# A Two-Helix Minibinder on a Bacterial HPt Domain: Mutations at the Interface

The target is an HPt domain-containing protein from bacteria. HPt domains typically pass phosphoryl groups along bacterial signaling relays, using a histidine. No laboratory measurements were used here: the structures, like the effects on binding, are computational predictions.

Target sequence: MFDNIFDWNLAISRAGGNKDLAHELTGLLAETIKELKPKISEAWASGQIDIASQLTHKLHGGVAYTGAQALQAAAKKFEQATKAGSKDASTYEELYNAMLAFETFVKELD

Starting design: MSSSSSSSEESEKAKRRILELAEDAMEYHKKQLDRLKKIVRKKVKKSKGSSEENVENIIRAMESLHDEKEEDFMEDVEEALEALQ

Predicted complex (target, then binder):
């Protein structure tokens, strides 16, 4: 139940049953993470939690079209905590680890 | 309140920052959606047995989810602006 890195059946369903499309959308999410992960990390490290939260919101579009449920949950938790003004590092670490886990998953696909 | 100008300036600056970040995030989502629609049209049309209706159904689902997420996002933005009073 927990630690579901990626639900491939969900990703294919969201792609209308097209496996090649599901793969391409998953790769696009990996490109998005490559762009946003360092920016989120920099914003967090510099204490700009409002920027880190808004950058994390940018991930939601890509996540919604794939099966990256663990990343989706981590992003939601982090965004909710930072909008409440929390500077607690636990949700940030969970988000960062989920992004790394997804990147590793994508590398193992091909 | 005599010091409201200093507090008001900080609050106004913070509100402007939130609105700028919100607009940037919304534009990013719009560009991402446009890119995704191009991918869907290209990939699905190349798949044998695919119809124009199937392409449009996938795109419509993407647009519906996009609209839902933007509504949630705007609610978060409004809450953040209210917290800056």
């Amino acid at each position: 139940m927990f630690d579901n890195i990626f639900d491939w059946n969900l990703a294919i369903s969201r792609a209308g049953g097209n496996k090649d499309l599901a793969h391409e959308l998953t790769g696009l999410l990996a490109e998005t993470i490559k762009e946003l992960k360092p920016k989120i990390s920099e914003a967090w490290a510099s204490g700009q939690i409002d920027i880190a939260s808004q950058l994390t919101h940018k991930l939601h579009g890509g996540v919604a079209y794939t099966g990256a449920q663990a990343l989706q949950a981590a992003a939601k938790k982090f965004e909710q905590a930072t909008k409440a003004g929390s500077k607690d590092a636990s949700t940030y670490e969970e988000l960062y680890n989920a992004m790394l886990a997804f990147e590793t998953f994508v590398k193992e696909l091909d | 309140m005599s010091s409201s100008s200093s507090s008001s300036e900080e609050s106004e600056k913070a509100k402007r920052r939130i609105l700028e970040l919100a607009e940037d995030a919304m534009e990013y989502h719009k560009k991402q959606l446009d890119r995704l629609k191009k991918i869907v049209r290209k990939k699905v049309k190349k798949s044998k047995g695919s119809s124009e209706e199937n392409v449009e159904n996938i795109i419509r689902a993407m647009e519906s989810l996009h609209d839902e997420k933007e509504e949630d996002f705007m609610e978060d933005v409004e809450e953040a602006l209210e917290a800056l009073q």

The starting design was a minibinder with two helices, both lying against the target. Helix 1 carried much of the polar contact. Its Arg17 and Asp24 formed salt bridges with the target's Asp50 and Lys58, while Arg35 and Lys43 paired with the target's Glu31 and Glu24. Between these charges, binder residues Leu21, Leu36, Ile39 and Val40 lay against the target's helices. Binder His29 hydrogen-bonded to the backbone of target His57.

Helix 2 added a second strip of contact. Binder Ile58 touched target Gly16, Met62 and Leu65 met target Tyr65, and Phe73 rested on target Gln54 and His57. Near the end of this helix, binder Asp76 contacted target Lys83 but also sat close to target Glu79, which has the same charge.

Each new design below was compared with the reference, the best design so far. Its mutations were carried forward only if it was predicted to bind better.

## 1. Alanine 22 to tyrosine, aspartate 76 to glutamate

This design combined the mutations alanine 22 to tyrosine and aspartate 76 to glutamate, both on the binder. Together they were predicted to impair binding, so the reference stayed as it was. In the reference, Ala22 on helix 1 had no steady contact with the target, while Asp76 on helix 2 touched target Lys83. The new complex was not predicted confidently enough to read its contacts. Tyrosine is much bulkier than alanine and may have fitted poorly, but the pair does not show which mutation did the harm.

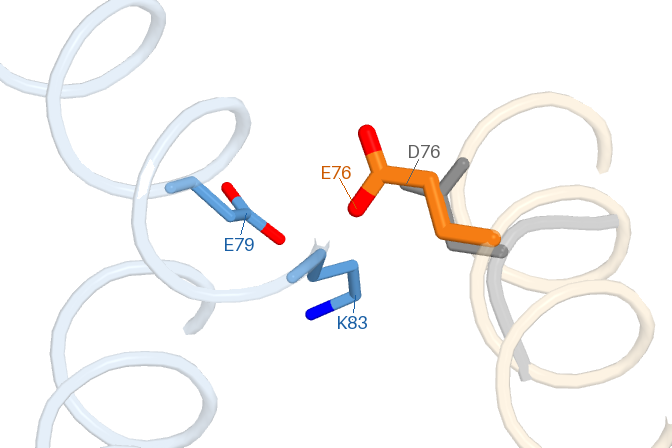
Aspartate 76 to glutamate, laid onto the earlier design's pose, with target residues Glu79 and Lys83; the old side chain is gray, the new one orange and the target blue. In every panel, a dashed line is a polar contact in that particular model; some don't hold up in repeat predictions, and the text doesn't count them.

## 2. Leucine 33 to phenylalanine, arginine 35 to asparagine

Two neighbors on helix 1 changed here: leucine 33 to phenylalanine and arginine 35 to asparagine. The design was predicted to bind worse than the reference, which was kept. Leu33 had made only slight contact with target Tyr65. Arg35 had done more, lying against target Leu28 and forming a salt bridge with target Glu31. Asparagine has no charge with which to keep that salt bridge, a likely part of the loss. Again, the predicted complex was too uncertain to show what replaced the old contacts, and the two effects cannot be separated.

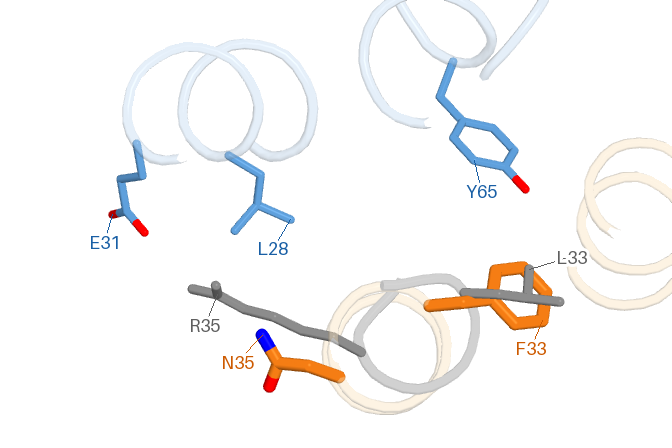
Arginine 35 to asparagine and leucine 33 to phenylalanine, with target residues Leu28, Glu31 and Tyr65.

## 3. Leucine 21 to asparagine, alanine 25 to valine

With leucine 21 to asparagine and alanine 25 to valine, both on helix 1, binding was predicted to improve, and this design became the new reference. Leu21 had rested on target Asp50, Ile51 and Gln54. Asn21 gave up Asp50, kept the other two and added a hydrogen bond to Gln54. Val25 kept the contact with target Lys58 and reached Gln54 as well. Nearby, binder Ile18 gained contact with Asp50 and a hydrogen bond from its backbone to Gln54. A polar side chain beside polar Gln54 is a plausible source of the gain, though valine may have contributed as much.

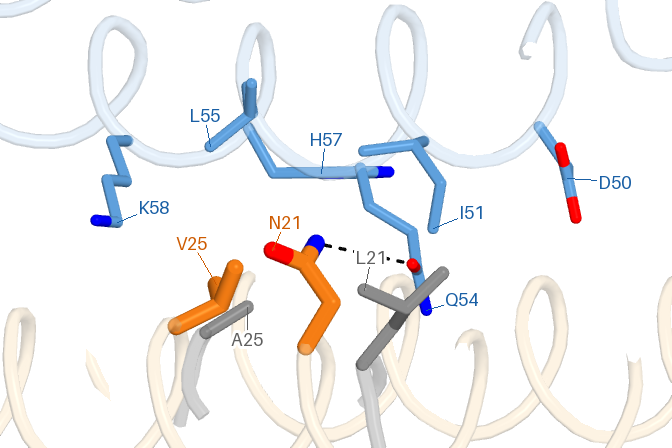
Leucine 21 to asparagine and alanine 25 to valine, with target residues Asp50, Ile51, Gln54, Leu55, His57 and Lys58.

## 4. Isoleucine 39 to valine, lysine 43 to leucine

The next design carried isoleucine 39 to valine and lysine 43 to leucine. It was predicted to bind worse, and neither mutation was carried forward. Val39 still lay against target Glu24, as Ile39 had. Leu43 touched target Leu21 and Glu24, but the salt bridge between Lys43 and Glu24 was gone. Leucine carries no charge to answer glutamate, which probably contributed to the loss, although the smaller side chain at position 39 may also have mattered.

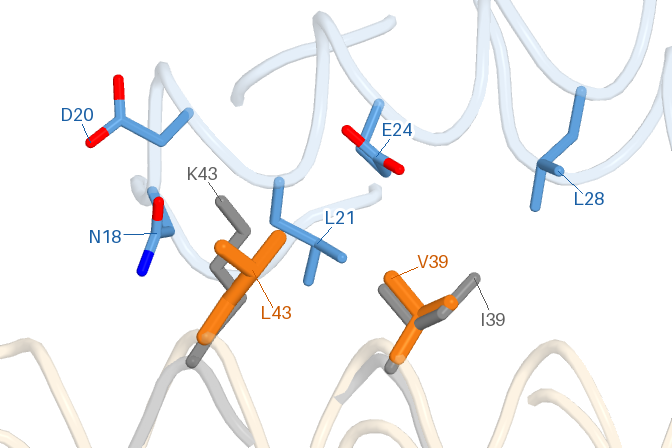
Lysine 43 to leucine and isoleucine 39 to valine, with target residues Asn18, Asp20, Leu21, Glu24 and Leu28.

## 5. Leucine 33 to methionine, aspartate 76 to glutamate

Here leucine 33 to methionine was paired with aspartate 76 to glutamate, a second look at that change. Predicted binding was essentially unchanged, and the reference remained in place. Met33 touched target Tyr65 as lightly as Leu33 had. Asp76 had formed a salt bridge with target Lys83; Glu76 instead hydrogen-bonded to target His57 and sat close to the like-charged target Glu79. Both side chains at position 76 are negatively charged, which may be why the swap was tolerated in this pairing.

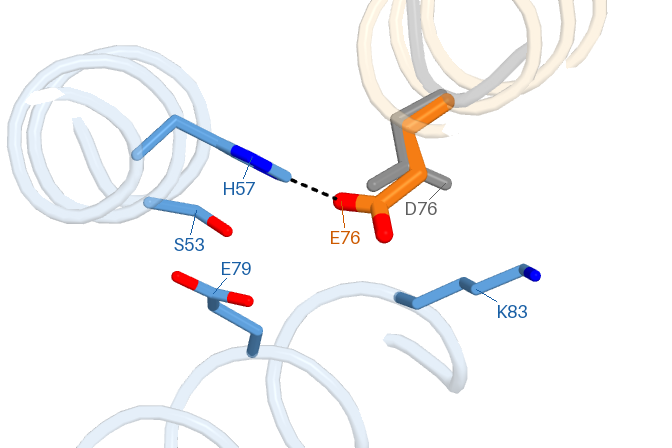
Aspartate 76 to glutamate, with target residues Ser53, His57, Glu79 and Lys83.

## 6. Isoleucine 39 to threonine, isoleucine 58 to valine

Isoleucine 39 to threonine on helix 1 and isoleucine 58 to valine on helix 2 were tried together. The combination was predicted to impair binding, leaving the reference unchanged. Thr39 still met target Glu24. Val58, however, only brushed target Ala15 and Gly16, where Ile58 had made firmer contact. Both replacements are smaller than isoleucine, so a looser fit is a reasonable inference, but it cannot be assigned to one position.

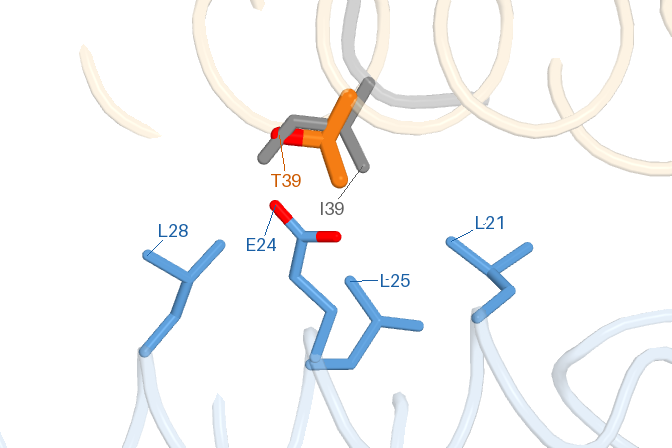
Isoleucine 39 to threonine, with target residues Leu21, Glu24, Leu25 and Leu28.

## 7. Glutamate 79 to aspartate

A single mutation on helix 2, binder glutamate 79 to aspartate, was predicted to leave binding about the same. The reference was retained. Binder Glu79 had formed a salt bridge with target Lys83, and Asp79 kept it. The shorter side chain has the same negative charge, which probably explains the small effect.

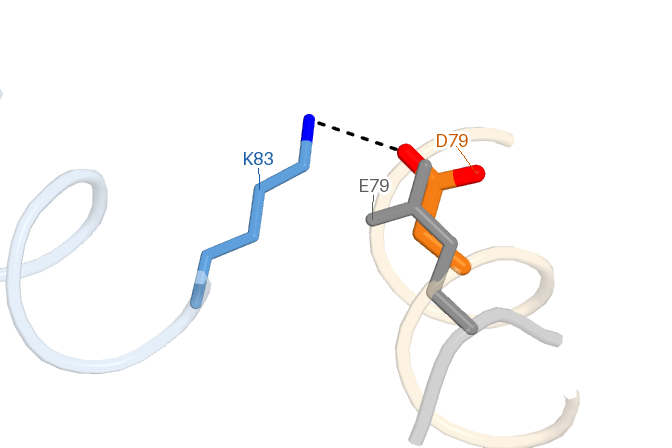
Binder glutamate 79 to aspartate, with target residue Lys83.

## 8. Leucine 36 to valine, lysine 69 to tryptophan

This design joined leucine 36 to valine on helix 1 with lysine 69 to tryptophan on helix 2. It was predicted to bind much better and became the new reference. Val36 kept contact with target Tyr65 but exchanged target Leu28 for Leu25. Lys69 had touched target His60; Trp69 covered both His60 and Gly61.

Other contacts shifted too. Binder Tyr28 gained a hydrogen bond to target Glu35, and Val25 reached target His57, while Arg17 and Ile18 lost contacts near target Ile51 and Asp50. Tryptophan's large aromatic surface may suit His60 and Gly61 better than lysine did, but the two mutations were never tested apart.

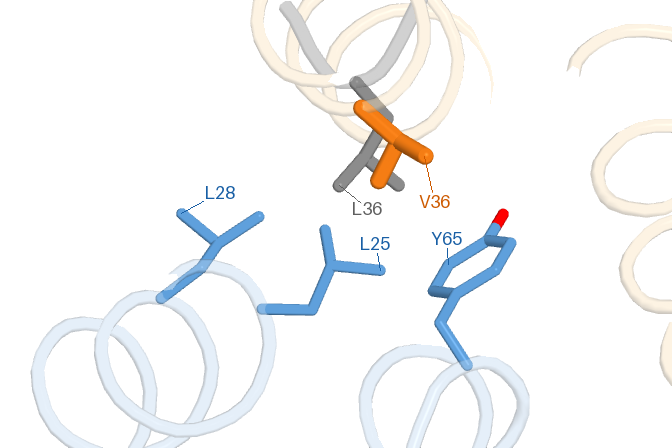
Leucine 36 to valine, with target residues Leu25, Leu28 and Tyr65.

## 9. Aspartate 76 to asparagine

Aspartate 76 to asparagine, made alone, was predicted to impair binding severely, so Asp76 stayed in the reference. Asp76 had formed a salt bridge with target Lys83. Asn76 turned to target His57 instead, touching it and forming a hydrogen bond. Binder Leu33 and His66 also lost contact with target Tyr65. The likely problem is the missing negative charge opposite Lys83; the new hydrogen bond did not make up for it in the prediction.

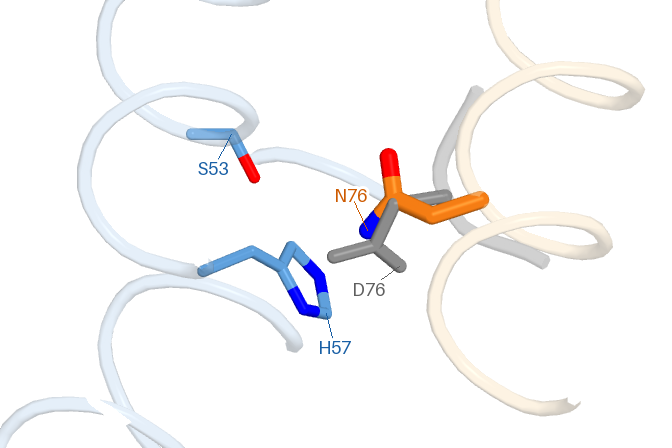
Aspartate 76 to asparagine, with the old binder laid onto the new pose and target residues Ser53 and His57.

## 10. Lysine 43 to tyrosine, isoleucine 58 to valine

Lysine 43 to tyrosine was combined with isoleucine 58 to valine. Binding was predicted to be much worse, and the reference did not change. Tyr43 touched target Asp20, Leu21 and Glu24, and even hydrogen-bonded to Glu24, but it could not replace lysine's salt bridge. Val58 made only faint contact around target Gly16. The lost charge pairing is a plausible cause, though the smaller side chain at 58 shares the blame to an unknown degree.

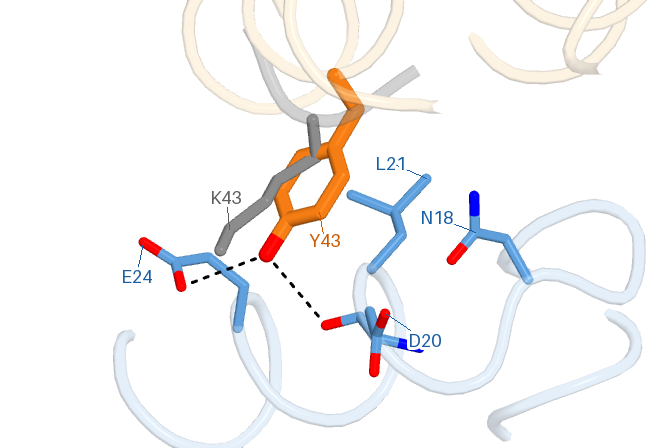
Lysine 43 to tyrosine, with target residues Asn18, Asp20, Leu21 and Glu24.

## 11. Leucine 65 to methionine, phenylalanine 73 to glycine

On helix 2, leucine 65 to methionine was joined by phenylalanine 73 to glycine. The result was predicted to bind far worse, and the reference was kept. Met65 held on to target Tyr65 but lost target Arg14. Gly73 barely reached target His57, which Phe73 had covered, and Trp69 lost its contact with target His60. Glycine has no side chain to replace the aromatic ring, probably a major part of the damage, although methionine's share is unknown.

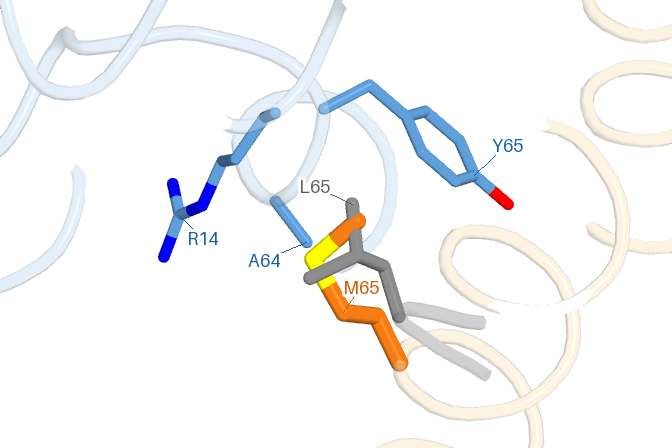
Leucine 65 to methionine, with target residues Arg14, Ala64 and Tyr65.

## 12. Asparagine 57 to arginine

Asparagine 57 to arginine, a single mutation near the start of helix 2, was predicted to impair binding. The reference carried on with Asn57, which had made no steady contact with the target. Arg57 only grazed target Gly16, and binder His66 lost its contact with target Tyr65. Gly16 has no side chain to pair with the added charge, but the contacts do not fully explain the loss.

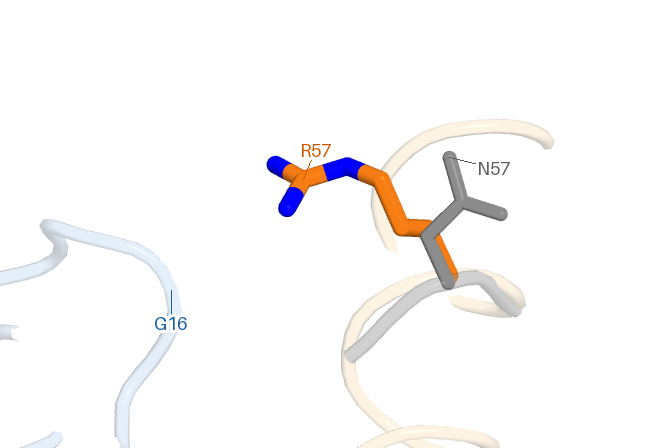
Asparagine 57 to arginine, with target residue Gly16.

## 13. Valine 25 to asparagine

The valine introduced earlier was now replaced: valine 25 to asparagine was predicted to weaken binding greatly. Valine therefore stayed in the reference. Val25 had touched target Gln54, His57 and Lys58, whereas Asn25 kept only His57. Asparagine is polar and offers less nonpolar surface, which probably suits this closely packed spot poorly.

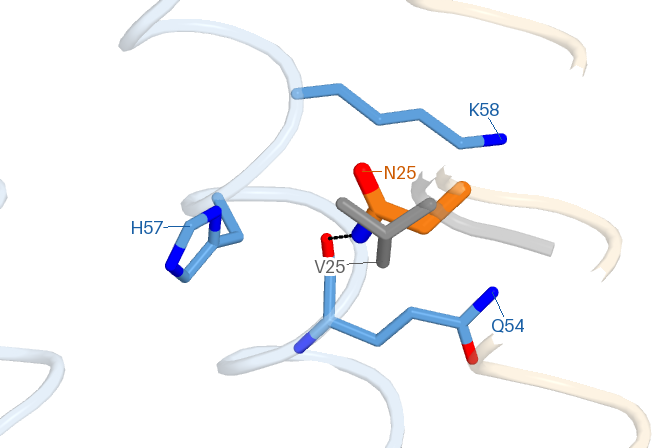
Valine 25 to asparagine, with target residues Gln54, His57 and Lys58.

## 14. Histidine 29 to asparagine

Histidine 29 to asparagine, again a single mutation on helix 1, was predicted to improve binding, and it was carried into the new reference. His29 had hydrogen-bonded to the backbone of target His57 and Lys58. Asn29 kept the bond to His57, lost the one to Lys58, and still touched Lys58 and Gly61. Meanwhile binder Tyr28 gained contact with target Glu35 and Leu36, and Arg35 with target Leu28. Asparagine may simply be a smaller polar fit here; its own contacts do not clearly account for the gain.

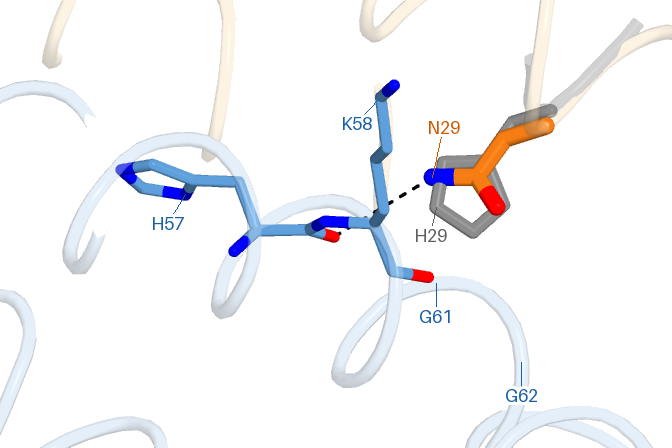
Histidine 29 to asparagine, with target residues His57, Lys58, Gly61 and Gly62.

## 15. Tyrosine 28 to phenylalanine, valine 44 to alanine

Tyrosine 28 to phenylalanine and valine 44 to alanine, both on helix 1, were predicted to make binding much worse. Neither entered the reference. Tyr28 had hydrogen-bonded to target Glu35 and touched Leu36 and Lys58. Phe28 kept Lys58 and met target Thr32, but lost Glu35 and Leu36. Val44 had made only faint contact with the target, and Ala44 made none that was steady. Phenylalanine lacks tyrosine's hydroxyl and so cannot make that hydrogen bond, a likely but not isolated cause.

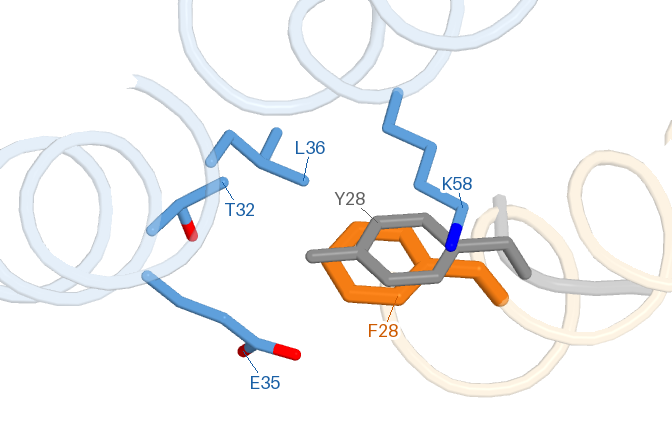
Tyrosine 28 to phenylalanine, with target residues Thr32, Glu35, Leu36 and Lys58.

## 16. Glutamine 32 to leucine

For glutamine 32 to leucine, predicted binding was about the same, and the reference kept its glutamine. Gln32 had hydrogen-bonded to target Thr32. Leu32 gave that up and lay against target Leu28 and Tyr65 instead. The nonpolar contacts may have roughly offset the lost hydrogen bond.

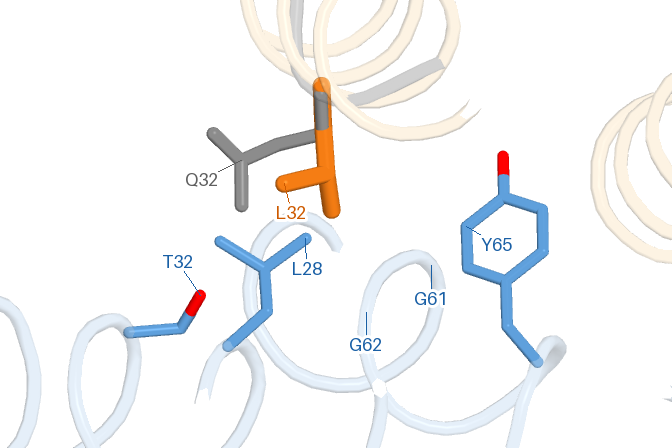
Glutamine 32 to leucine, with target residues Leu28, Thr32, Gly61, Gly62 and Tyr65.

## 17. Alanine 61 to valine

Alanine 61 to valine, on helix 2, was predicted to make no real difference, so the reference was left alone. Ala61 had no steady contact with the target, while Val61 touched target Arg14. Nonpolar valine has no charge or hydrogen bond to offer arginine, which may be why the extra contact brought no clear benefit.

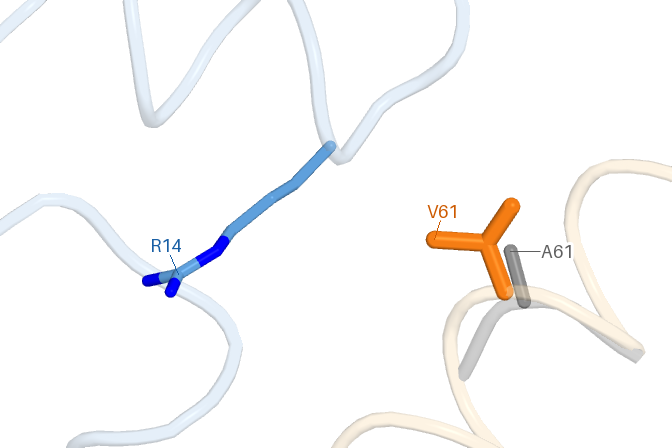
Alanine 61 to valine, with target residue Arg14.

## 18. Valine 40 to alanine, alanine 61 to valine

Valine 40 to alanine was added to the same alanine 61 to valine change. The pair was predicted to bind about as well as the reference, which again stood. Ala40 still touched target Leu21, as Val40 had, while Val61 only grazed target Arg14. Alanine is smaller but still nonpolar, which may explain why the trim was tolerated in this pairing.

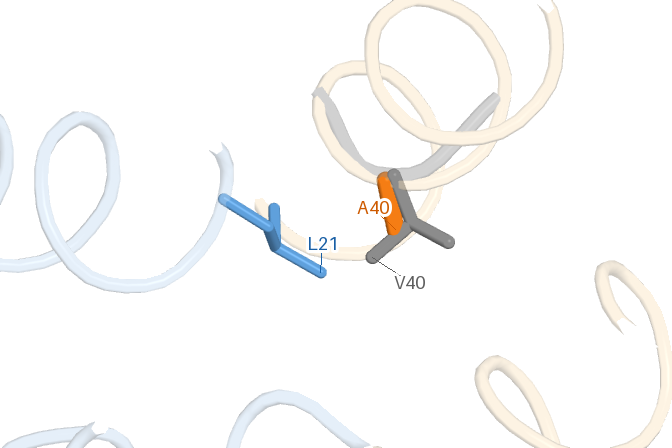
Valine 40 to alanine, with target residue Leu21.

## The final design

The best design overall was the one made by histidine 29 to asparagine. It also carried asparagine 21, valine 25, valine 36 and tryptophan 69, and it was predicted to bind far better than the starting design.

Final design: MSSSSSSSEESEKAKRRILENAEDVMEYNKKQLDRVKKIVRKKVKKSKGSSEENVENIIRAMESLHDEWEEDFMEDVEEALEALQ

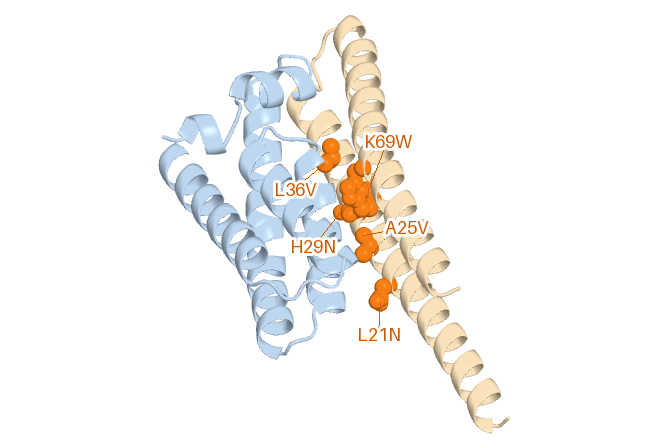
The whole final complex, with the target pale blue, the binder pale orange and the side chains that differ from the start shown as orange spheres.

## What this target wants from a binder

On helix 1, the predictions favor a compact nonpolar side chain at position 25, against target Gln54, His57 and Lys58. Valine did well there and asparagine did badly. At position 29 they favor asparagine, which holds the backbone of target His57. Asparagine 21 arrived together with valine 25, so its own value is less certain.

Charge should answer charge. Binder position 76 favors a negative side chain near target Lys83: removing the charge was predicted to be very costly, while glutamate was tolerated in one pairing and not in another. Position 79 accepts either acid. Lysine 43, facing target Glu24, and arginine 35, facing target Glu31, also look worth keeping, though each was changed only alongside another residue.

Aromatic side chains appear useful at position 28, where tyrosine can hydrogen-bond to target Glu35, at position 73 over target His57, and at position 69 over target His60 and Gly61. All three lessons come from paired mutations, as does the case for valine at 36 beside target Leu25 and Tyr65. Isoleucine at 39 and 58 is also the safer choice, since every design that made either one smaller was predicted to bind worse.

Other positions are more forgiving. Glutamine or leucine served equally at 32, and valine at 61 added little. The predictions advise against arginine at 57, against losing a charge that faces an opposite one, and against assuming that any new contact will repay the loss of an old one.